Side-chain preferences of a nanobody against a bacterial NTF2 family protein

A binder at this site must accommodate aromatic and aliphatic side chains interspersed with charged ones, covering nonpolar surface without leaving buried polar groups unpaired. The target is a bacterial nuclear transport factor 2 (NTF2) family protein, and the binder is a 116-residue nanobody. All structures and outcomes described here are computed from models of the complex, not measured.

Target sequence: MKADIRELQQAFDHAELHADTNRLNALLADDFMSIGERGYLLDKRQWIDRHADFAYLSLTTTELDVRRYDRAAIVRCVQRSRATWRGEVMTLTVRLSQVWTELPDGWRLAGIQFSSLDPV

Starting nanobody sequence: QVQLQESGGGLVQPGGSLRLSCAASGDILGLSAMGWYRQSPGKQRELVATILGFIGTKHVYSVKGRFTISRENAKNAWYLQMNSLKPEDTGVYYCHAARLGGPDSWGQGTQVTVSS

The two are predicted to dock like this:
Amino acid sequence: MKADIRELQQAFDHAELHADTNRLNALLADDFMSIGERGYLLDKRQWIDRHADFAYLSLTTTELDVRRYDRAAIVRCVQRSRATWRGEVMTLTVRLSQVWTELPDGWRLAGIQFSSLDPV
Amino acid sequence: QVQLQESGGGLVQPGGSLRLSCAASGDILGLSAMGWYRQSPGKQRELVATILGFIGTKHVYSVKGRFTISRENAKNAWYLQMNSLKPEDTGVYYCHAARLGGPDSWGQGTQVTVSS
């Protein structure tokens, strides 16, 4: 059965918004890596554990583009969010890409990279 | 783990500028946050600005547009450029570092006094 990548992306956003660590563990590939807008790398464990200090208050995805390449898909979108880091509120606007790949046990998010769209 | 040392504090008139420096004893590439907090008399420490490795920079609203945080990886250092200083900016400024899952590191603090 072919996965709906848009539904997977929505599930990922929902898990992020609610800091649903069990769901994130299921959605991310074991070798998942992220690249932050300043070049900082997080692996799967670090990505999930960042929710100890970082939480979204709201998360809105627009300009969603999904490109499928056999056993891979690239998602690009714009996200606007309100978030807290150690109780301090911030607003973030980013353009991002996600690489989803079909593994033997299903589709998993293998990587995500951010680029800031915040005003200077 | 990481030892931090601030420099650059002092006495300045309203409207003036200061540049704070934080030197770290060791590689800063593993830090999830590198920033500055301040404490006014009788108040809790508050975040001023930080570089969040997995996102970007954050400045609190009261200093937005006036303060700029930057880092210099080659020197294991980060800086707070403070412009258009106001009396309410008076306090002890602490550099701060954090790792995911590890304890925070703090400098000893440097006094900034904005007074006529």
């Amino acid at each position: 059965m072919k996965a709906d990548i848009r539904e997977l992306q929505q599930a990922f956003d929902h898990a992020e918004l609610h800091a649903d660590t069990n769901r994130l563990n299921a959605l991310l590939a074991d070798d998942f890596m992220s690249i932050g807008e300043r070049g900082y790398l997080l692996d799967k464990r670090q990505w999930i554990d960042r929710h100890a200090d970082f939480a979204y208050l709201s998360l809105t995805t627009t300009e969603l583009d999904v490109r499928r390449y056999d056993r891979a898909a690239i998602v690009r979108c714009v996200q606007r969010s309100r978030a807290t880091w150690r109780g301090e509120v911030m607003t973030l606007t980013v353009r991002l890409s996600q690489v989803w790949t079909e593994l033997p046990d299903g589709w998993r998010l293998a990587g995500i990279q951010f680029s800031s769209l915040d005003p200077v | 783990q990481v030892q931090l040392q601030e420099s650059g504090g002092g006495l300045v008139q309203p409207g003036g500028s200061l540049r704070l420096s934080c030197a770290a004893s060791g590689d800063i590439l593993g830090l999830s946050a590198m920033g500055w907090y301040r404490q006014s008399p009788g108040k809790q420490r508050e975040l001023v600005a930080t570089i969040l490795g997995f996102i970007g920079t954050k400045h609190v609203y009261s200093v937005k547009g006036r303060f700029t945080i930057s880092r210099e990886n080659a020197k294991n250092a980060w800086y707070l450029q403070m412009n258009s200083l106001k009396p309410e900016d008076t306090g002890v400024y602490y550099c701060h570092a954090a790792r995911l899952g590890g304890p925070d590191s703090w400098g000893q603090g440097t006094q900034v006094t904005v007074s006529s």

Numbering is sequential along each chain and follows no antibody scheme. In the starting model, the nanobody's CDR1 backbone hydrogen-bonds to target Y40, CDR2 lies against a patch that includes target F54, W85, M90 and L92, and CDR3 reaches target Q46, R50 and R86. Each variant edits the nanobody and is compared with the best design so far.

The first variant combines G53Q and G56L in CDR2, and predicted binding is much stronger. Both glycines only graze the target, whereas Q53 rests against target Y40, and L56 against target E37, L92, V94 and S116. Leucine plausibly covers nonpolar surface that glycine leaves open, but the pose shifts and neither edit is tested alone. Both are carried forward.

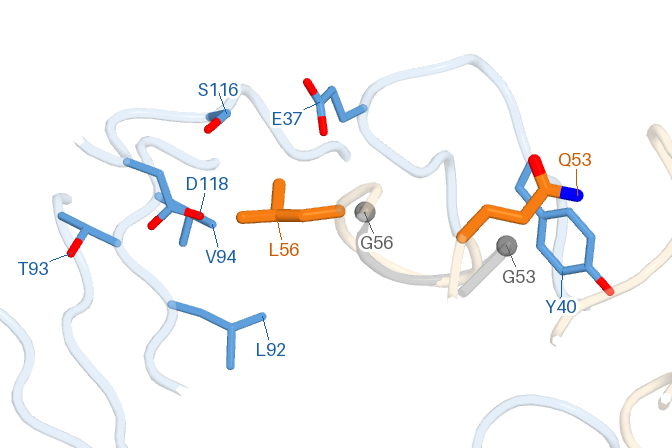
G53Q and G56L, with old side chains in gray, new ones in orange and target residues, including E37, Y40, L92, V94 and S116, in blue. Each close-up shows one of several predicted models, with close polar atoms joined by dashes; the text follows the consensus of the predictions, so the two can differ.

L100I in CDR3 is predicted to strengthen binding. Leucine touches target L42 and R50; isoleucine keeps both and adds Q46 and D49 on a target helix. Branching closer to the backbone may fit better against the nonpolar stems of these polar side chains. The edit joins the best design so far.

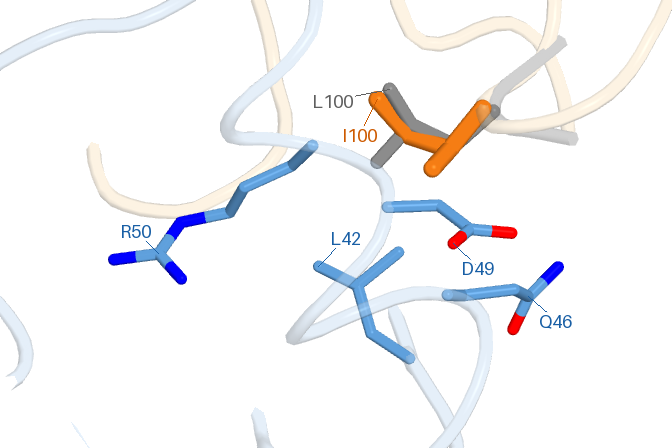
L100I beside target L42, Q46, D49 and R50.

With L52Y and I55V in CDR2, predicted affinity decreases sharply. Y52 retains the leucine's partners, target W85 and M90. Binder I55 makes a backbone hydrogen bond with target E37 and contacts target F54, L92 and F114, of which valine keeps only L92 in a shifted pose. The shorter side chain may underfill this hydrophobic site, although the larger tyrosine could also displace the loop.

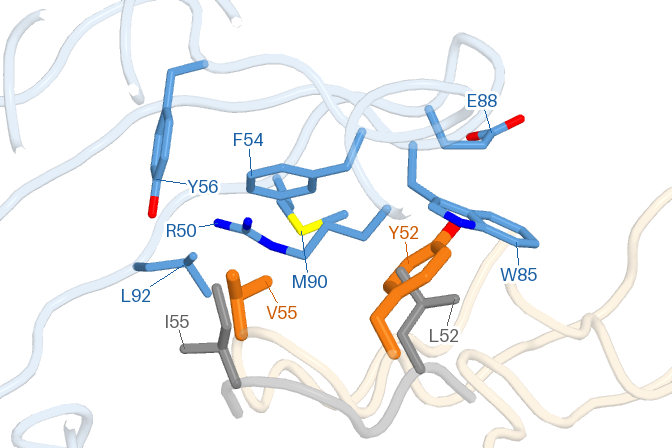
L52Y and I55V near target F54, W85, M90 and L92.

Pairing I55G with I100F is computed to be strongly unfavorable. G55 gives up the hydrophobic contacts and hydrogen-bonds through its backbone to target R38. F100 leaves target Q46 and D49 and reaches Y40, F54 and W85 as the nanobody repositions. These new aromatic contacts apparently do not compensate for what is lost.

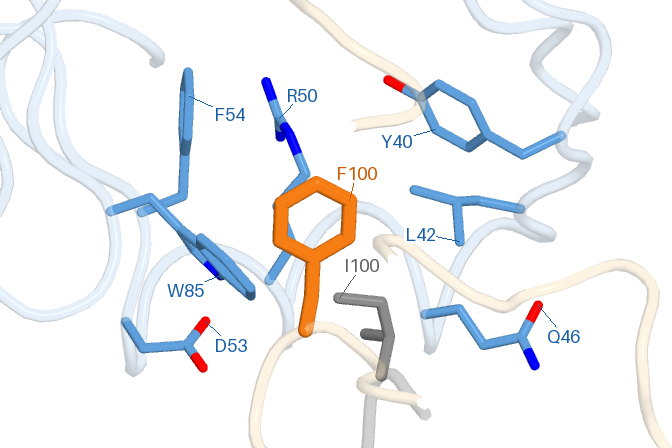
I100F among target Y40, L42, R50, F54 and W85.

L31R in CDR1 together with I55L gives much weaker predicted binding. L31 only brushes target Y40, and arginine finds no lasting partner. L55 keeps target F114 but exchanges F54 and L92 for W47 and R50, and the bond to target E37 disappears. Shape may therefore matter at position 55 as well as hydrophobicity, though the arginine's share is unknown.

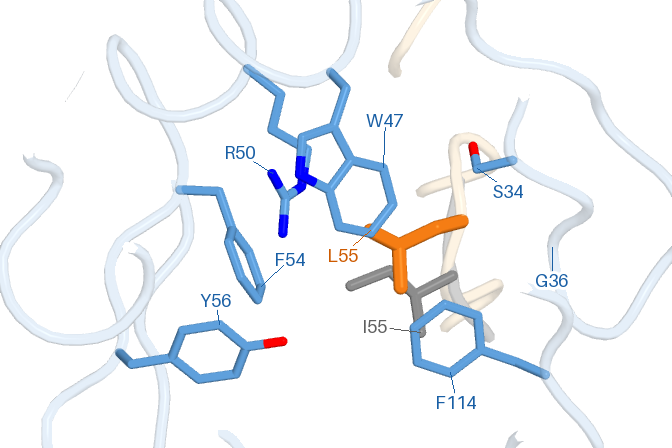
I55L near target W47, R50, F54 and F114.

The single edit L56F is predicted to weaken binding. Phenylalanine stays against target E37 and L92 and gains target F54, but loses V94 and S116. A flat ring seems to match this stretch of target strands less well than a branched aliphatic group does.

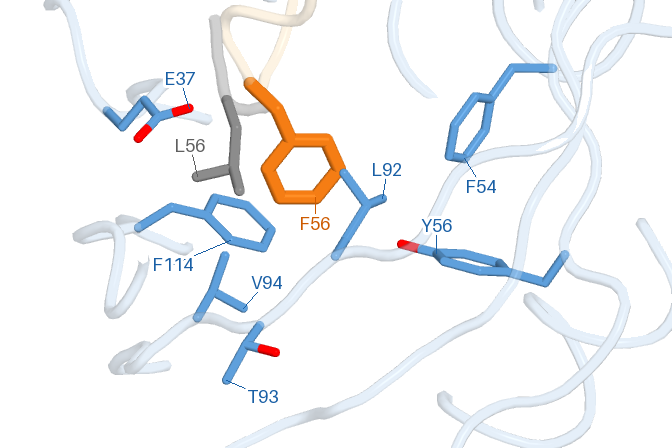
L56F beside target E37, F54, L92 and V94.

When Q53S accompanies the reversion I100L, predicted affinity decreases greatly. Serine still touches target Y40, while L100 retains only target Q46 and R50, and binder I55 loses target F114. The penalty exceeds the earlier gain from L100I, which suggests that shortening Q53 also has a cost.

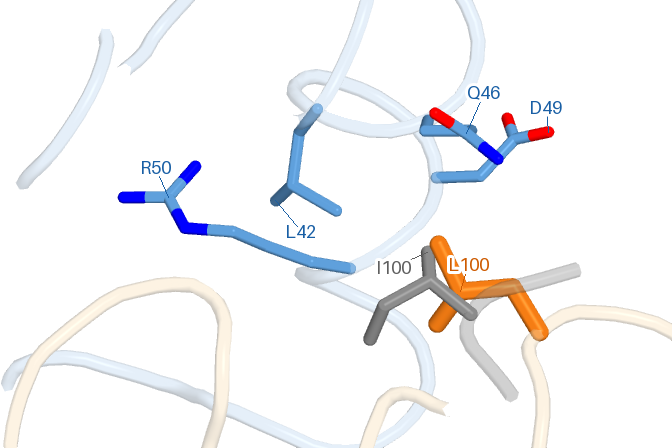
I100L beside target L42, Q46, D49 and R50.

S32D in CDR1 with L56I is computed to be highly unfavorable. I56 contacts the same target residues as leucine, and D32 still touches and hydrogen-bonds to target Y40, so the local contacts explain little. Elsewhere, binder L47 and T50 lose target W85, and binder Y37 loses its hydrogen bond to target R86, which may outweigh new backbone bonds from CDR3.

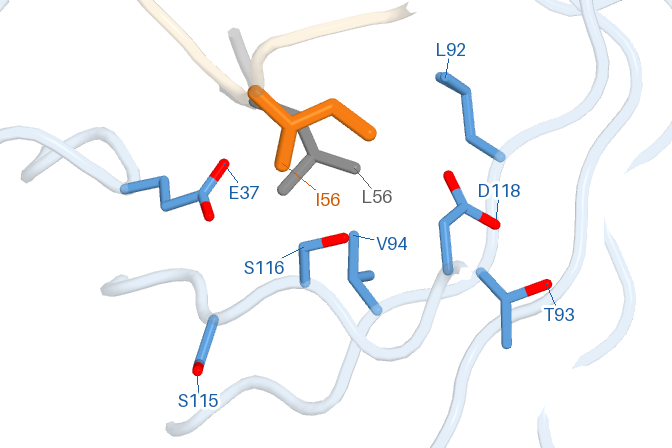
L56I near target E37, L92, V94 and S116.

Predicted binding is much weaker for L29E in CDR1 plus K58F in CDR2. Position 29 has little target contact in either form. K58 lies along target M90, hydrogen-bonds to the backbone of target T91 and forms a salt bridge with target D118. Phenylalanine touches target E88 and M90 but can make neither polar interaction, a likely contributor to the loss.

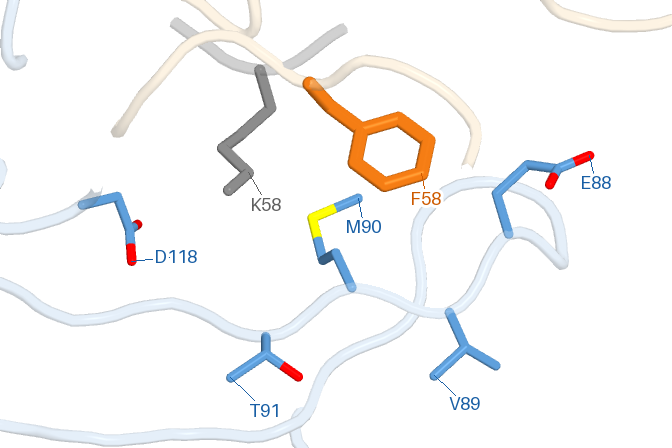
K58F near target E88, M90, T91 and D118.

I55G on its own is predicted to weaken binding severely. Glycine merely skims target G36, E37 and R38, the backbone bond and the contacts with target F54, L92 and F114 vanish, and the pose moves. This variant isolates the importance of I55, which probably both fills the hydrophobic site and steadies CDR2.

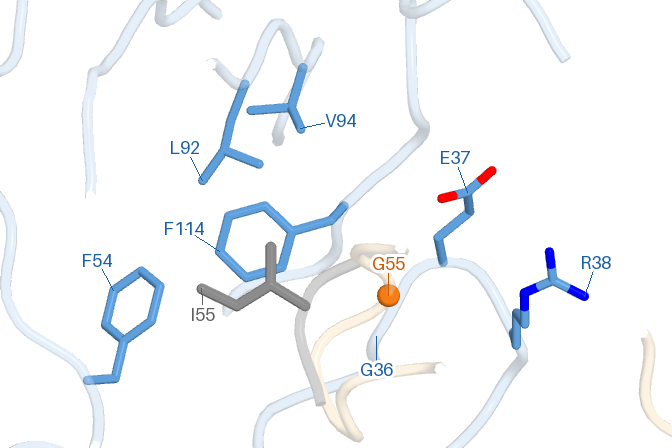
I55G with target E37, F54, L92 and F114.

Combining S32V with L56Q produces a large decrease in predicted affinity. In an altered pose, V32 leaves target Y40 for L42 and W85. Q56 retains target E37 but none of L92, V94 and S116, as might be expected if a polar amide suits that largely nonpolar surface poorly. Either edit could drive the rearrangement.

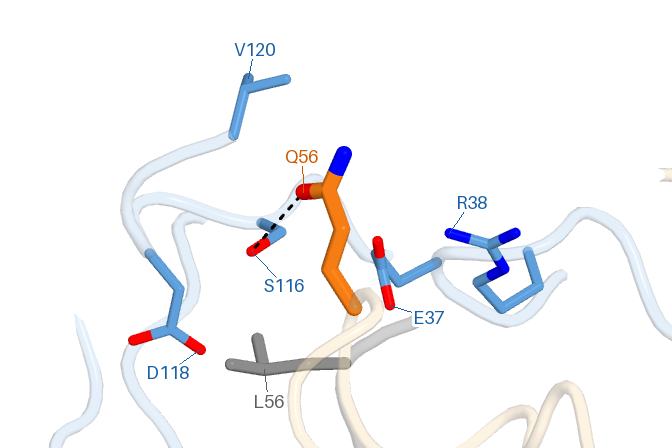
L56Q near target E37, R38, S116 and D118, with the old binder laid onto the new pose.

S32R and the CDR3 edit D104R are together computed to be very unfavorable. R32 trades target Y40 for contact with L42 and a hydrogen bond to the backbone of target L41. At position 104, a salt bridge to target R86 gives way to two positive charges in close proximity, and their repulsion probably adds to the penalty.

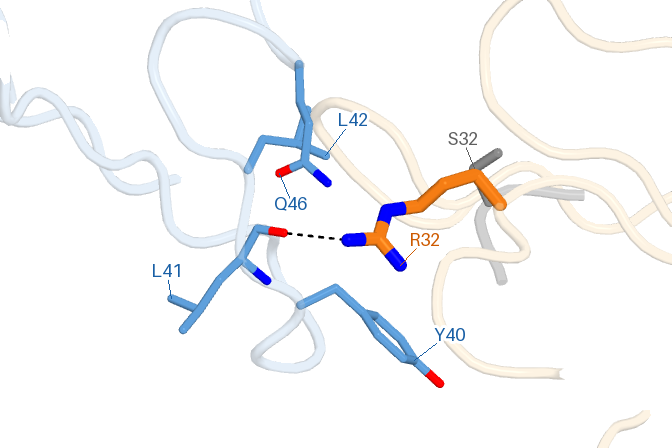
S32R beside target Y40, L41 and L42.

For G30A in CDR1 with L52F, predicted binding is far weaker. A30 preserves the backbone hydrogen bond to target Y40, and F52 still meets target W85 and M90. Binder L47 loses target W85, possibly through crowding by the new ring, but the contacts do not account for so large an effect.

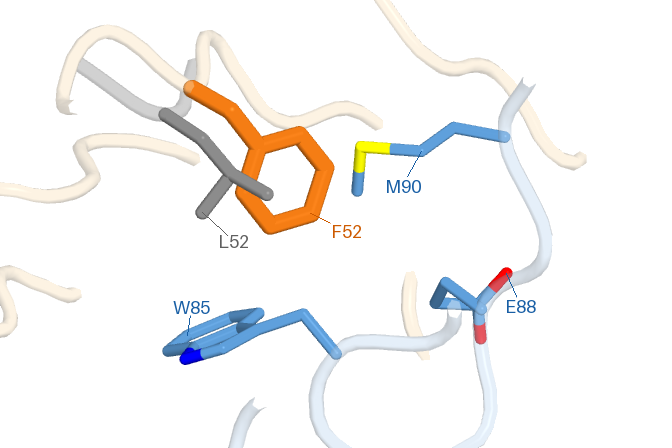
L52F near target W85, E88 and M90.

Two prolines, I55P and the CDR3 edit G101P, are predicted to weaken binding greatly. P55 keeps the backbone bond with target E37 and contact with F114, but loses target F54 and L92. P101 settles against target Q46, D49 and R50, while neighboring I100 loses target L42. Retaining the backbone bond and adding helix contacts thus appears insufficient in this pair.

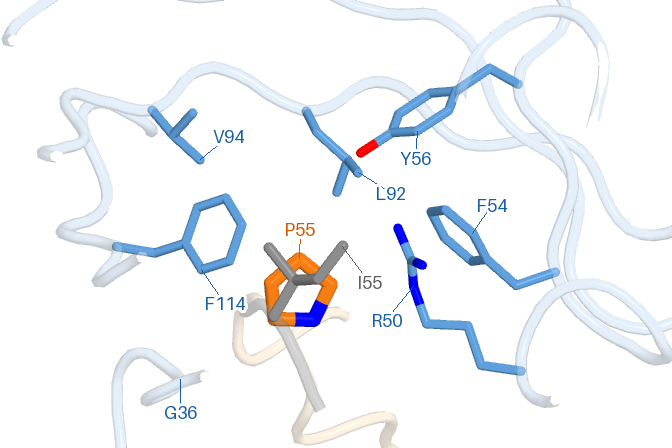
I55P with target F54, L92 and F114.

The variant carrying I55W and I100Y shows a steep decrease in predicted affinity. The model cannot place the nanobody reliably, so no new contacts can be assigned. The rings may be too bulky for the sites that the isoleucines occupy, but this is conjecture.

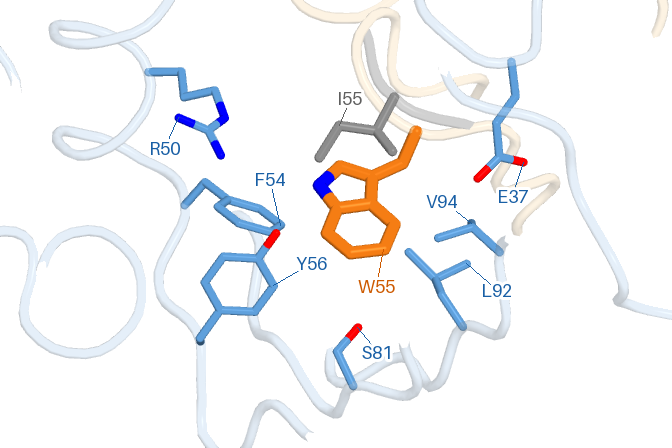
I55W near target E37, R50, F54 and L92.

With S32Y and the CDR2 edit T50Y, predicted binding is weaker. Y32 still touches target Y40 but loses the backbone hydrogen bond to it, gaining contact and a hydrogen bond with target W85. Y50 meets that tryptophan just as threonine does. Two added rings may crowd it, although the contacts offer no clear cause.

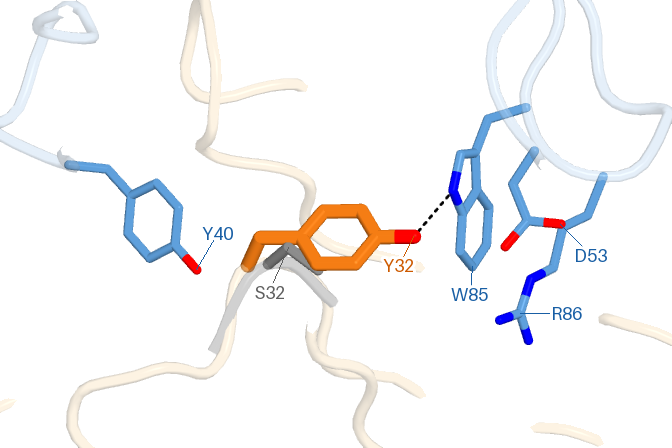
S32Y beside target Y40 and W85.

G30Y with the CDR3 edit A98N is computed to be favorable. Y30 makes the same backbone hydrogen bond to target Y40 as glycine. A98 makes only glancing contact with target R86, as N98 does with target D53 and R86, while binder S32 no longer rests against target Y40 but keeps its hydrogen bond. These small changes neither explain the gain nor assign it to one edit. Both are retained.

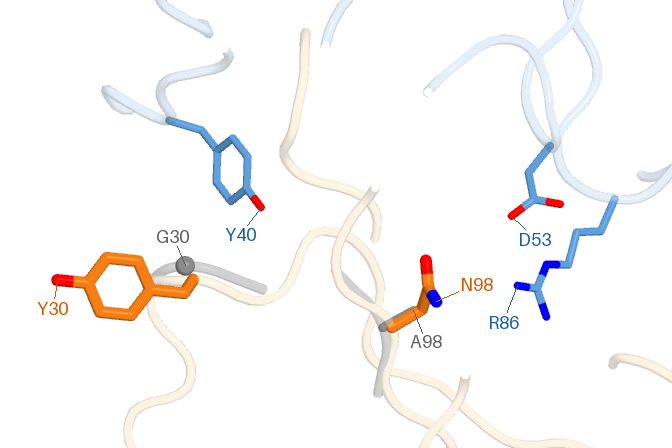
G30Y and A98N with target Y40, D53 and R86.

The best design overall carries G30Y, G53Q, G56L, A98N and L100I. Its interface is modelled with confidence, and its predicted binding is much stronger than that of the starting nanobody.

Final nanobody sequence: QVQLQESGGGLVQPGGSLRLSCAASGDILYLSAMGWYRQSPGKQRELVATILQFILTKHVYSVKGRFTISRENAKNAWYLQMNSLKPEDTGVYYCHANRIGGPDSWGQGTQVTVSS

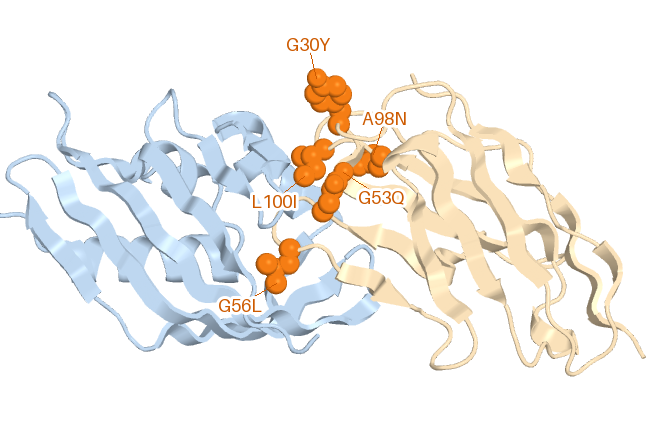
The whole final complex, with the target in pale blue, the binder in pale orange and side chains that differ from the start as orange spheres.

The predictions favor an interface built around branched aliphatic side chains. Binder I55 occupies the site formed by target F54, L92 and F114 while its backbone bonds to target E37. Binder L56 covers target L92, V94 and S116 better than phenylalanine does, and I100 suits the helix bearing target Q46, D49 and R50 better than leucine. Around them, binder A33, L47, T50, L52 and F54 surround target W85, while binder Q53 and the backbones of Y30 and S32 engage target Y40. Complementary charges complete the interface, with binder K58 facing target D118 and binder D104 facing target R86. Y30 and N98 are favored as a pair, for unclear reasons.

The clearest things to avoid are glycine at binder position 55 and, less severely, phenylalanine at 56. Paired edits also argue, less directly, against other replacements of I55, glutamine at 56, aromatic rings at 50, 52 or 100, replacing the small S32, and breaking either salt bridge. Across these models, the target favors matched shape and paired charges over added hydrophobic bulk.